A tryptophan lay exposed on a β-strand of the target, a DUF4279 domain-containing protein from Gammaproteobacteria. The strands around it mixed aromatic and charged side chains, and an arginine-rich loop extended the site. Nothing was measured in a lab: all structures and outcomes here were computed.

Target sequence: MQSYEIDDHYATCTGTYATLRITSESMDPDAISALIGCEPTRSFKKGEQRTKRSDVNNRFYPRHGWFYSTKDLSESRDCRRHLEILLARPLKDAGGLEGLRDRGCEMSVAIMYGYTQGGPTISPDQMRGLADAGVEVWWDLYHEPEIQGDESGCC

Starting minibinder, 90 residues: MSLQEQMEAKKAKFSDLADQAREFFFNLDGTEKGAQFKKRLSDLQKDFLKLLVRFEKGGPKMKKKALKGMQKVIKKLEAMIDDLEDVADQ

A model of the two together, with the target as the first chain:
């Protein structure tokens, strides 16, 4: 029987965070927030100009976007802390999330994880919580065996 | 604006752009192009970290050189995002 205690200083993690991503052709971010009772950390509307990074091409968002990222909410090096935040906030209302899916929203949880060895750990309760929320998990993993700097979370 | 403030601004901009690039990787997962873009991002992050170290350890002349290098890396990341947007528009 293993202990699944969260370790905010997980030695082999170089940085991590988790993001709930919701996109929709028709449901704007304010409606998404209202249905699940949670404000995003980043949102954009369909047709909004994407960014002014390049003067050559103007690009526009093809869909509404609603993102809740733990990146600025926790510096923990344990992805379980980041999942704890998501499960307690944007993923708390399973009925609201089902309502979003019924209205054609696409959603998933993305986990960014940098590591020197091994990989992220997820607890059984968190696996159950993600399944109950009806969201797929996508792993964005970065193996960094030569990291010398102490900059957490990848620049 | 002081050299330190300029460094912090470039660090914040790089971090924001890296997050924007990662938004595209979800739809490219499992593809050769997706793997190539993730490697480009990883290489840019390594380059940026080296420049941060040079900034912190260097005197004023080296700090200015590091800032110019950081701007070049930011431009490369912006170009990568343009490439990612082209793939998404396909």

Binder helix 1 lay across the strands, reaching that tryptophan, W138. Helix 2 met target D140 and Y142, and acidic residues on helix 3 faced target R50, R53 and R59. Each step made one replacement in the reference, the best binder so far.

## Step 1: L49→I

L49→I left predicted affinity about the same. On helix 2, leucine had grazed target E151, whereas isoleucine rested against target I147. Binder R22 lost its hydrogen bond to target Y17, and the small changes appeared to balance. The starting design remained the reference.

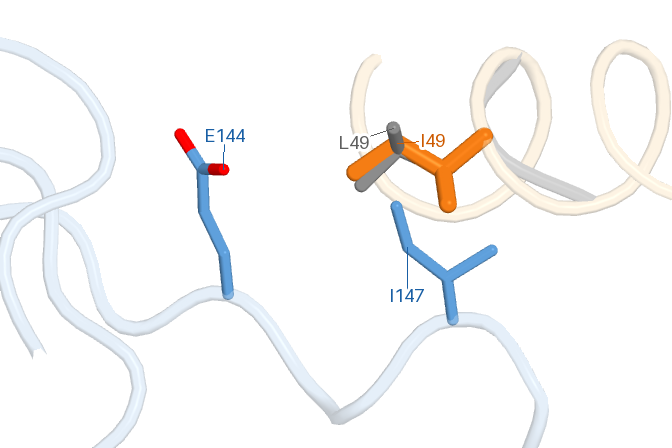
L49→I near target E144 and I147, with the old binder overlaid on the new pose, the old side chain gray, the new one orange and target residues blue. The close-ups each come from a single predicted structure, whose polar contacts are dashed; the description keeps to bonds found in a majority of the models.

## Step 2: K38→I

With K38→I, predicted affinity decreased. The helix 2 lysine had formed a salt bridge with target D140 and lain against target Y142. The variant could not be placed reliably and was dropped; isoleucine presumably lacked the charge and reach to serve both partners.

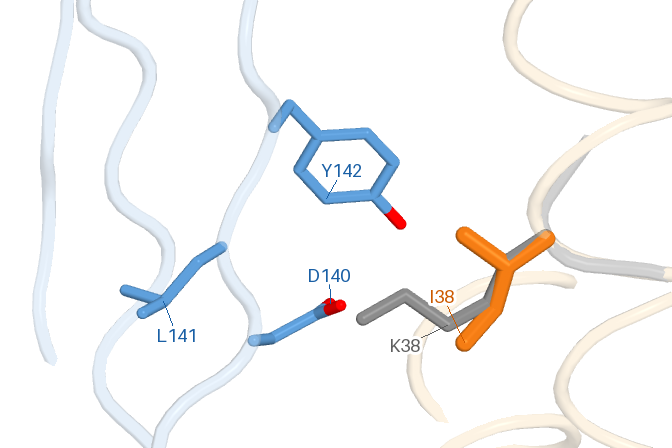
K38→I overlaid on the earlier pose, with target D140, L141 and Y142.

## Step 3: K11→V

K11→V scored about level with the reference and was not kept. Neither side chain at this helix 1 position touched the target consistently. The pose shifted, with binder R22 trading its hydrogen bond to target Y17 for contact with target Y142, to no evident net effect.

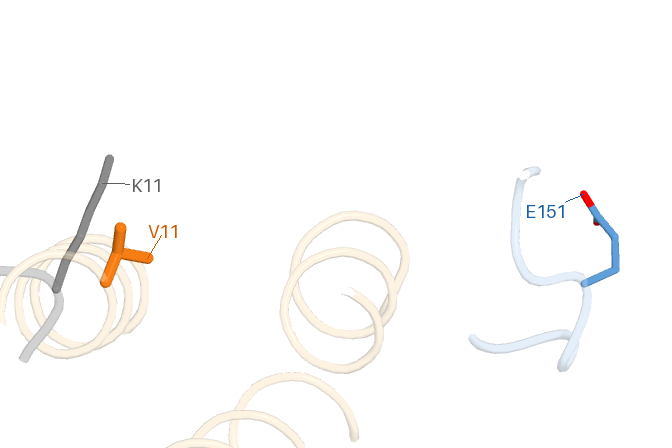
K11→V, shown with target E151.

## Step 4: D19→L

Predicted affinity was lower after D19→L. On helix 1, aspartate had hydrogen-bonded to target Y17 and paired with the positive charge of target K71. Leucine could do neither, a likely reason why no dependable pose emerged. Aspartate stayed.

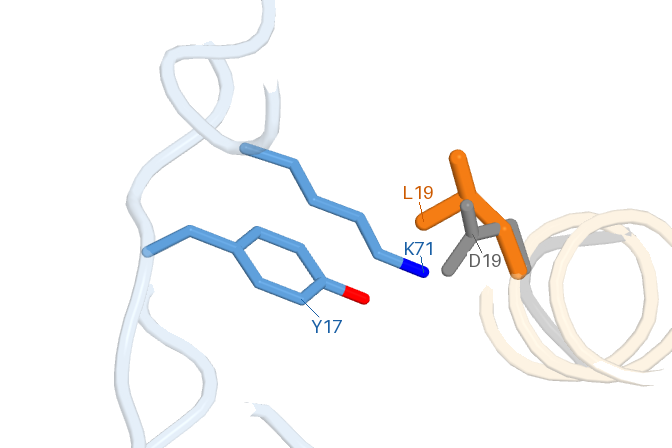
D19→L overlaid on the earlier pose, with target Y17 and K71.

## Step 5: F24→V

F24→V increased predicted affinity and gave a new reference. The helix 1 phenylalanine had pressed against target R50, which valine only brushed. In the shifted pose, binder R22 gained a salt bridge to target D140, and binder E23 and F26 reached target F44 and T23, respectively. Other contacts lapsed, including the packing of binder F25 against target W138. Removing bulk may have let the helix settle more favorably.

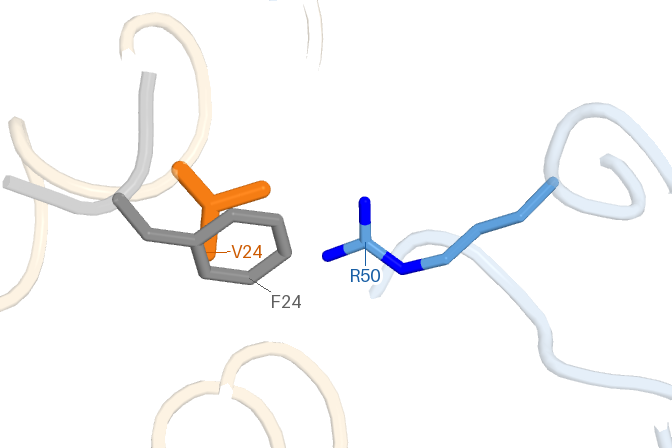
F24→V beside target R50.

## Step 6: F25→L

The neighboring replacement, F25→L, scored above the reference and was carried forward with V24. Phenylalanine had been skimming target Y142, and leucine only skimmed target W138 and Y142. The benefit may have come next door, where binder F26 gained a backbone hydrogen bond with target R21 and regained target S108. Binder R22 meanwhile lost its new salt bridge.

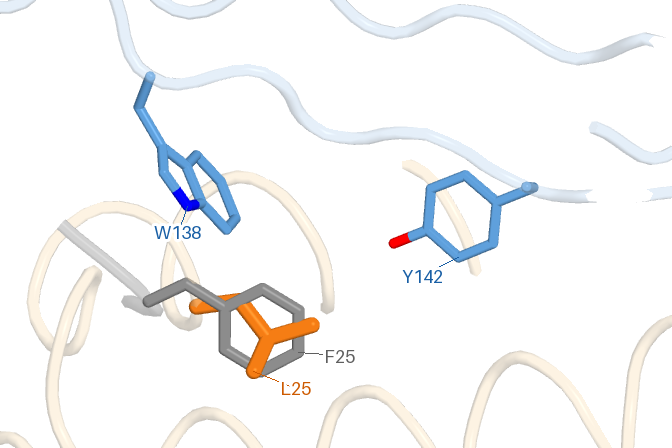
F25→L with target W138 and Y142.

## Step 7: E23→F

E23→F scored far below the reference and was discarded. The helix 1 glutamate had lain against target R42 and F67, forming a salt bridge with the arginine. Phenylalanine kept both neighbors and added target F44, but offered no charge. The pose moved, and binder Q20 and F26 lost hydrogen bonds. Added aromatic contact apparently could not repay the polar losses.

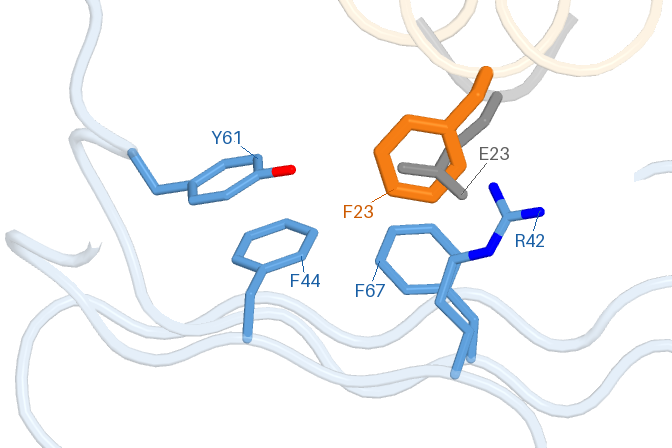
E23→F among target R42, F44 and F67.

## Step 8: D89→Q

Predicted affinity decreased sharply with D89→Q, so the reference stood. At the end of helix 3, aspartate had formed a salt bridge with target R50 and rested on target P62. Neutral glutamine made only glancing contact with target R50 and R59, and the pose shifted. Polarity without charge seemed insufficient beside these arginines.

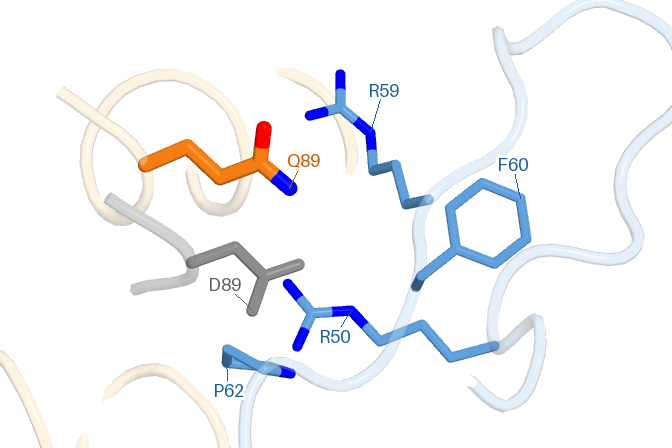
D89→Q with target R50, R59 and P62.

## Step 9: A18→E

A18→E lowered predicted affinity and was set aside. On helix 1, alanine had lightly touched target C154, and glutamate scarcely reached target K71, forming no salt bridge. The cost may have been indirect: in the shifted pose, binder F26 lost its backbone hydrogen bond with target R21 and its packing against target S108 and V109.

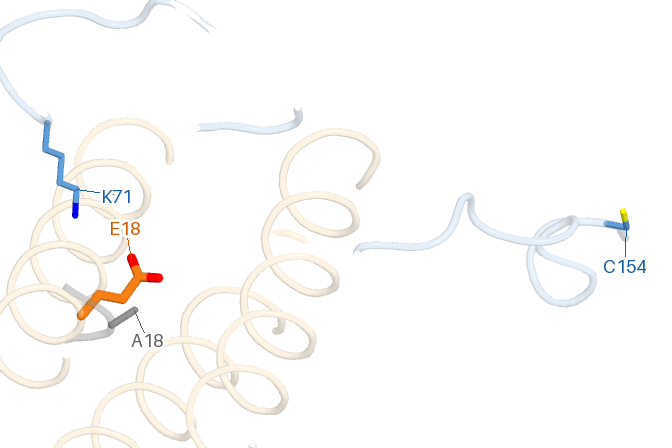
A18→E with target K71 and C154.

## Step 10: F26→H

F26→H scored below the reference. The helix 1 phenylalanine had nestled among target R21, S108, V109, A110 and W138. Histidine held only R21 and W138 of that group and lost the backbone hydrogen bond. Its smaller, more polar ring probably filled this patch less well, and phenylalanine was retained.

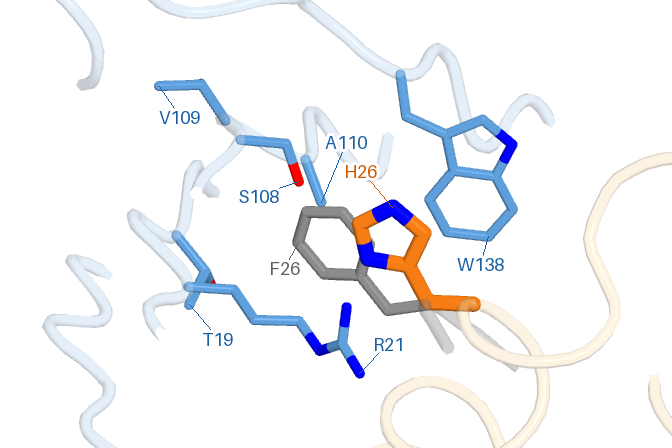
F26→H amid target R21, S108, V109, A110 and W138.

## Step 11: D89→M

After D89→M, predicted affinity was much lower, and aspartate again stayed. Methionine lay against target R50 and Y61 but could not form the salt bridge, and binder F26 lost some contacts too. With a polar and a hydrophobic substitute both faring poorly, negative charge looked like the important property here.

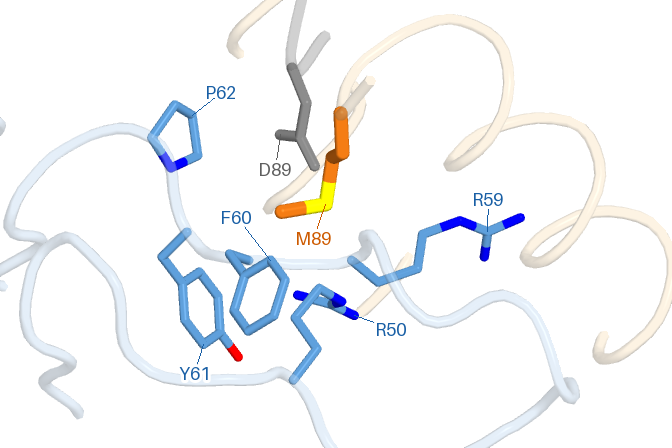
D89→M with target R50, Y61 and P62.

## Step 12: D29→R

Predicted affinity was higher with D29→R, which joined V24 and L25 in the reference. In the loop after helix 1, both side chains leaned on target W138. Arginine may have suited the indole ring better through a cation–π interaction, or suited the nearby acidic target E136, although no salt bridge appeared. Elsewhere, binder S15 and E23 regained hydrogen bonds to target K71 and R21, respectively, while binder F26 lost its own, so the contacts did not single out a cause.

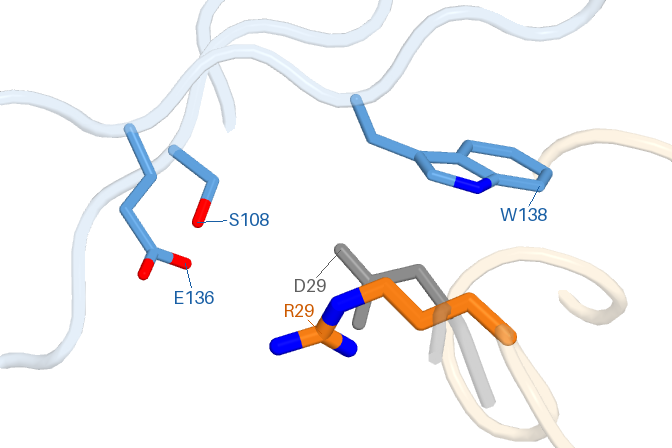
D29→R with target S108, E136 and W138.

## Step 13: L49→R

L49→R made no appreciable difference to predicted affinity and was not adopted. In this reference, leucine sat at the fringe of target S152 and C154. Arginine reached target E144 and formed a salt bridge, perhaps too exposed to water to yield a net gain.

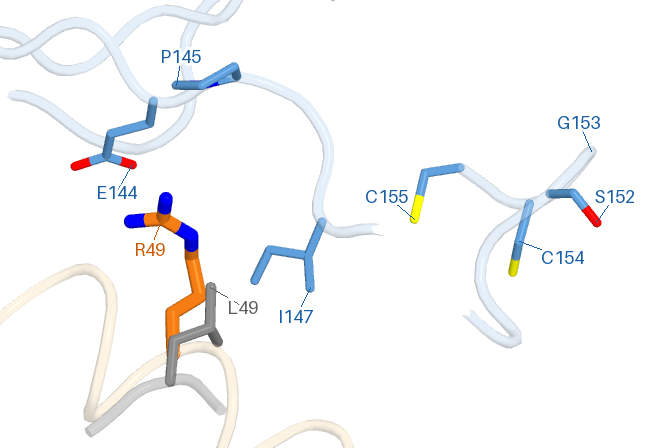
L49→R with target E144, S152 and C154.

## Step 14: L49→K

L49→K scored on a par with the reference, which was unchanged. Lysine exchanged leucine's faint contacts for an equally faint one with target I147. The similar results for isoleucine, arginine and lysine suggested that binder position 49 contributed little.

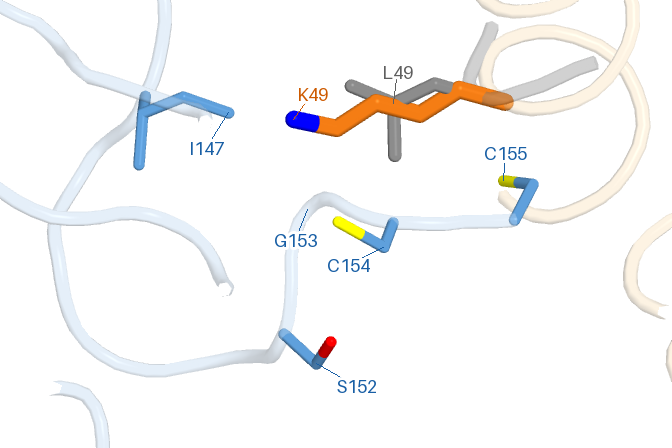
L49→K with target I147, S152 and C154.

## Step 15: D82→A

D82→A decreased predicted affinity and was dropped. The helix 3 aspartate had formed salt bridges with target R53 and R59, along with a backbone hydrogen bond to the latter. Alanine lost these and merely brushed target N57, probably weakening the predicted hold on the basic loop.

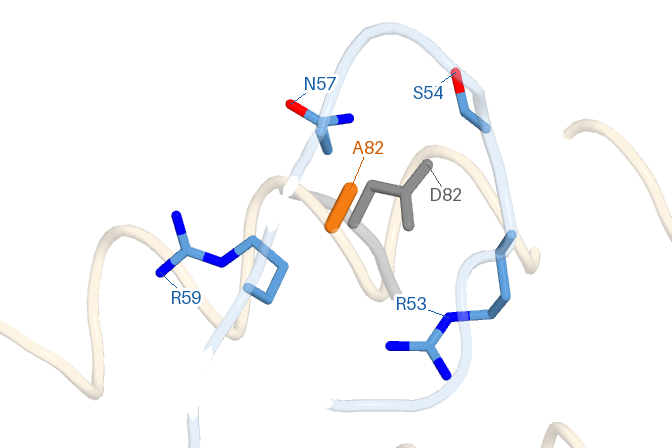
D82→A with target R53, N57 and R59.

## Step 16: K50→L

Predicted affinity held roughly steady with K50→L. The helix 2 lysine had hardly engaged target E151, while leucine settled against target I147. As at the adjacent position, hydrophobic contact with the target's C-terminal stretch seemed to add little, and lysine was kept.

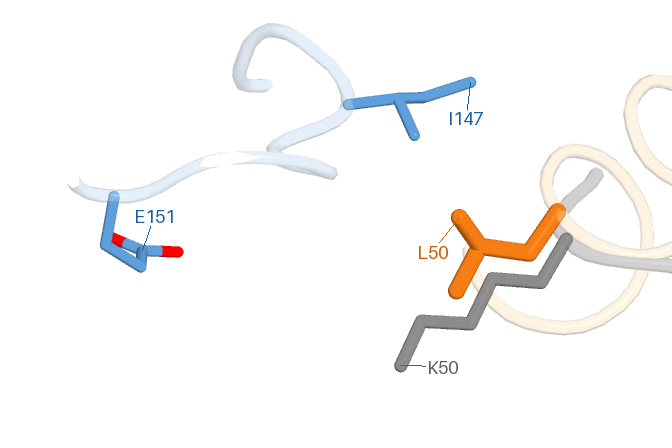
K50→L with target I147 and E151.

## Step 17: D82→W

D82→W scored below the reference and was not carried forward. Tryptophan lay against target N57 and R59 but gave up aspartate's salt bridges and backbone hydrogen bond. Binder R22 and D89 also lost contact with target Y142 and P62, respectively. Since small and large neutral residues both fell short, the missing charge was the likeliest shared cause.

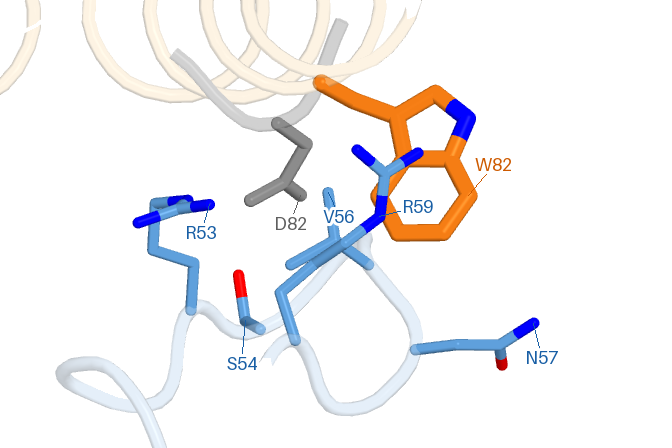
D82→W with target R53, N57 and R59.

## The resulting design

The best design was the reference from step 12, carrying F24→V, F25→L and D29→R. Its predicted affinity was far higher than that of the start, and its interface was modelled with confidence.

Final sequence: MSLQEQMEAKKAKFSDLADQAREVLFNLRGTEKGAQFKKRLSDLQKDFLKLLVRFEKGGPKMKKKALKGMQKVIKKLEAMIDDLEDVADQ

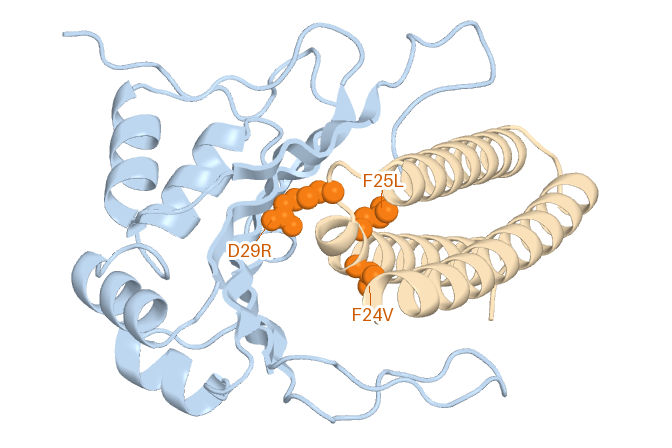
The whole final complex, with the target pale blue, the binder pale orange and side chains that differ from the start as orange spheres.

Across the target's strands, the predictions favored a large nonpolar ring at binder position 26, against target A110 and W138, supported by matched charges: binder D19 with target K71, binder E23 with target R42, and binder K38 with target D140. They preferred smaller aliphatic residues to phenylalanine at binder positions 24 and 25, alanine to glutamate at 18, and arginine to aspartate at 29.

Opposite target R50, R53 and R59, the predictions favored an acidic face on helix 3, notably binder D82 and D89. Binder E85 and D86 also formed salt bridges there but were never varied. Binder positions 11, 49 and 50 tolerated the replacements tried without benefiting. The main thing to avoid was trading one of the established charge pairs for a neutral side chain, which lowered predicted affinity every time, even when the new residue found packing of its own.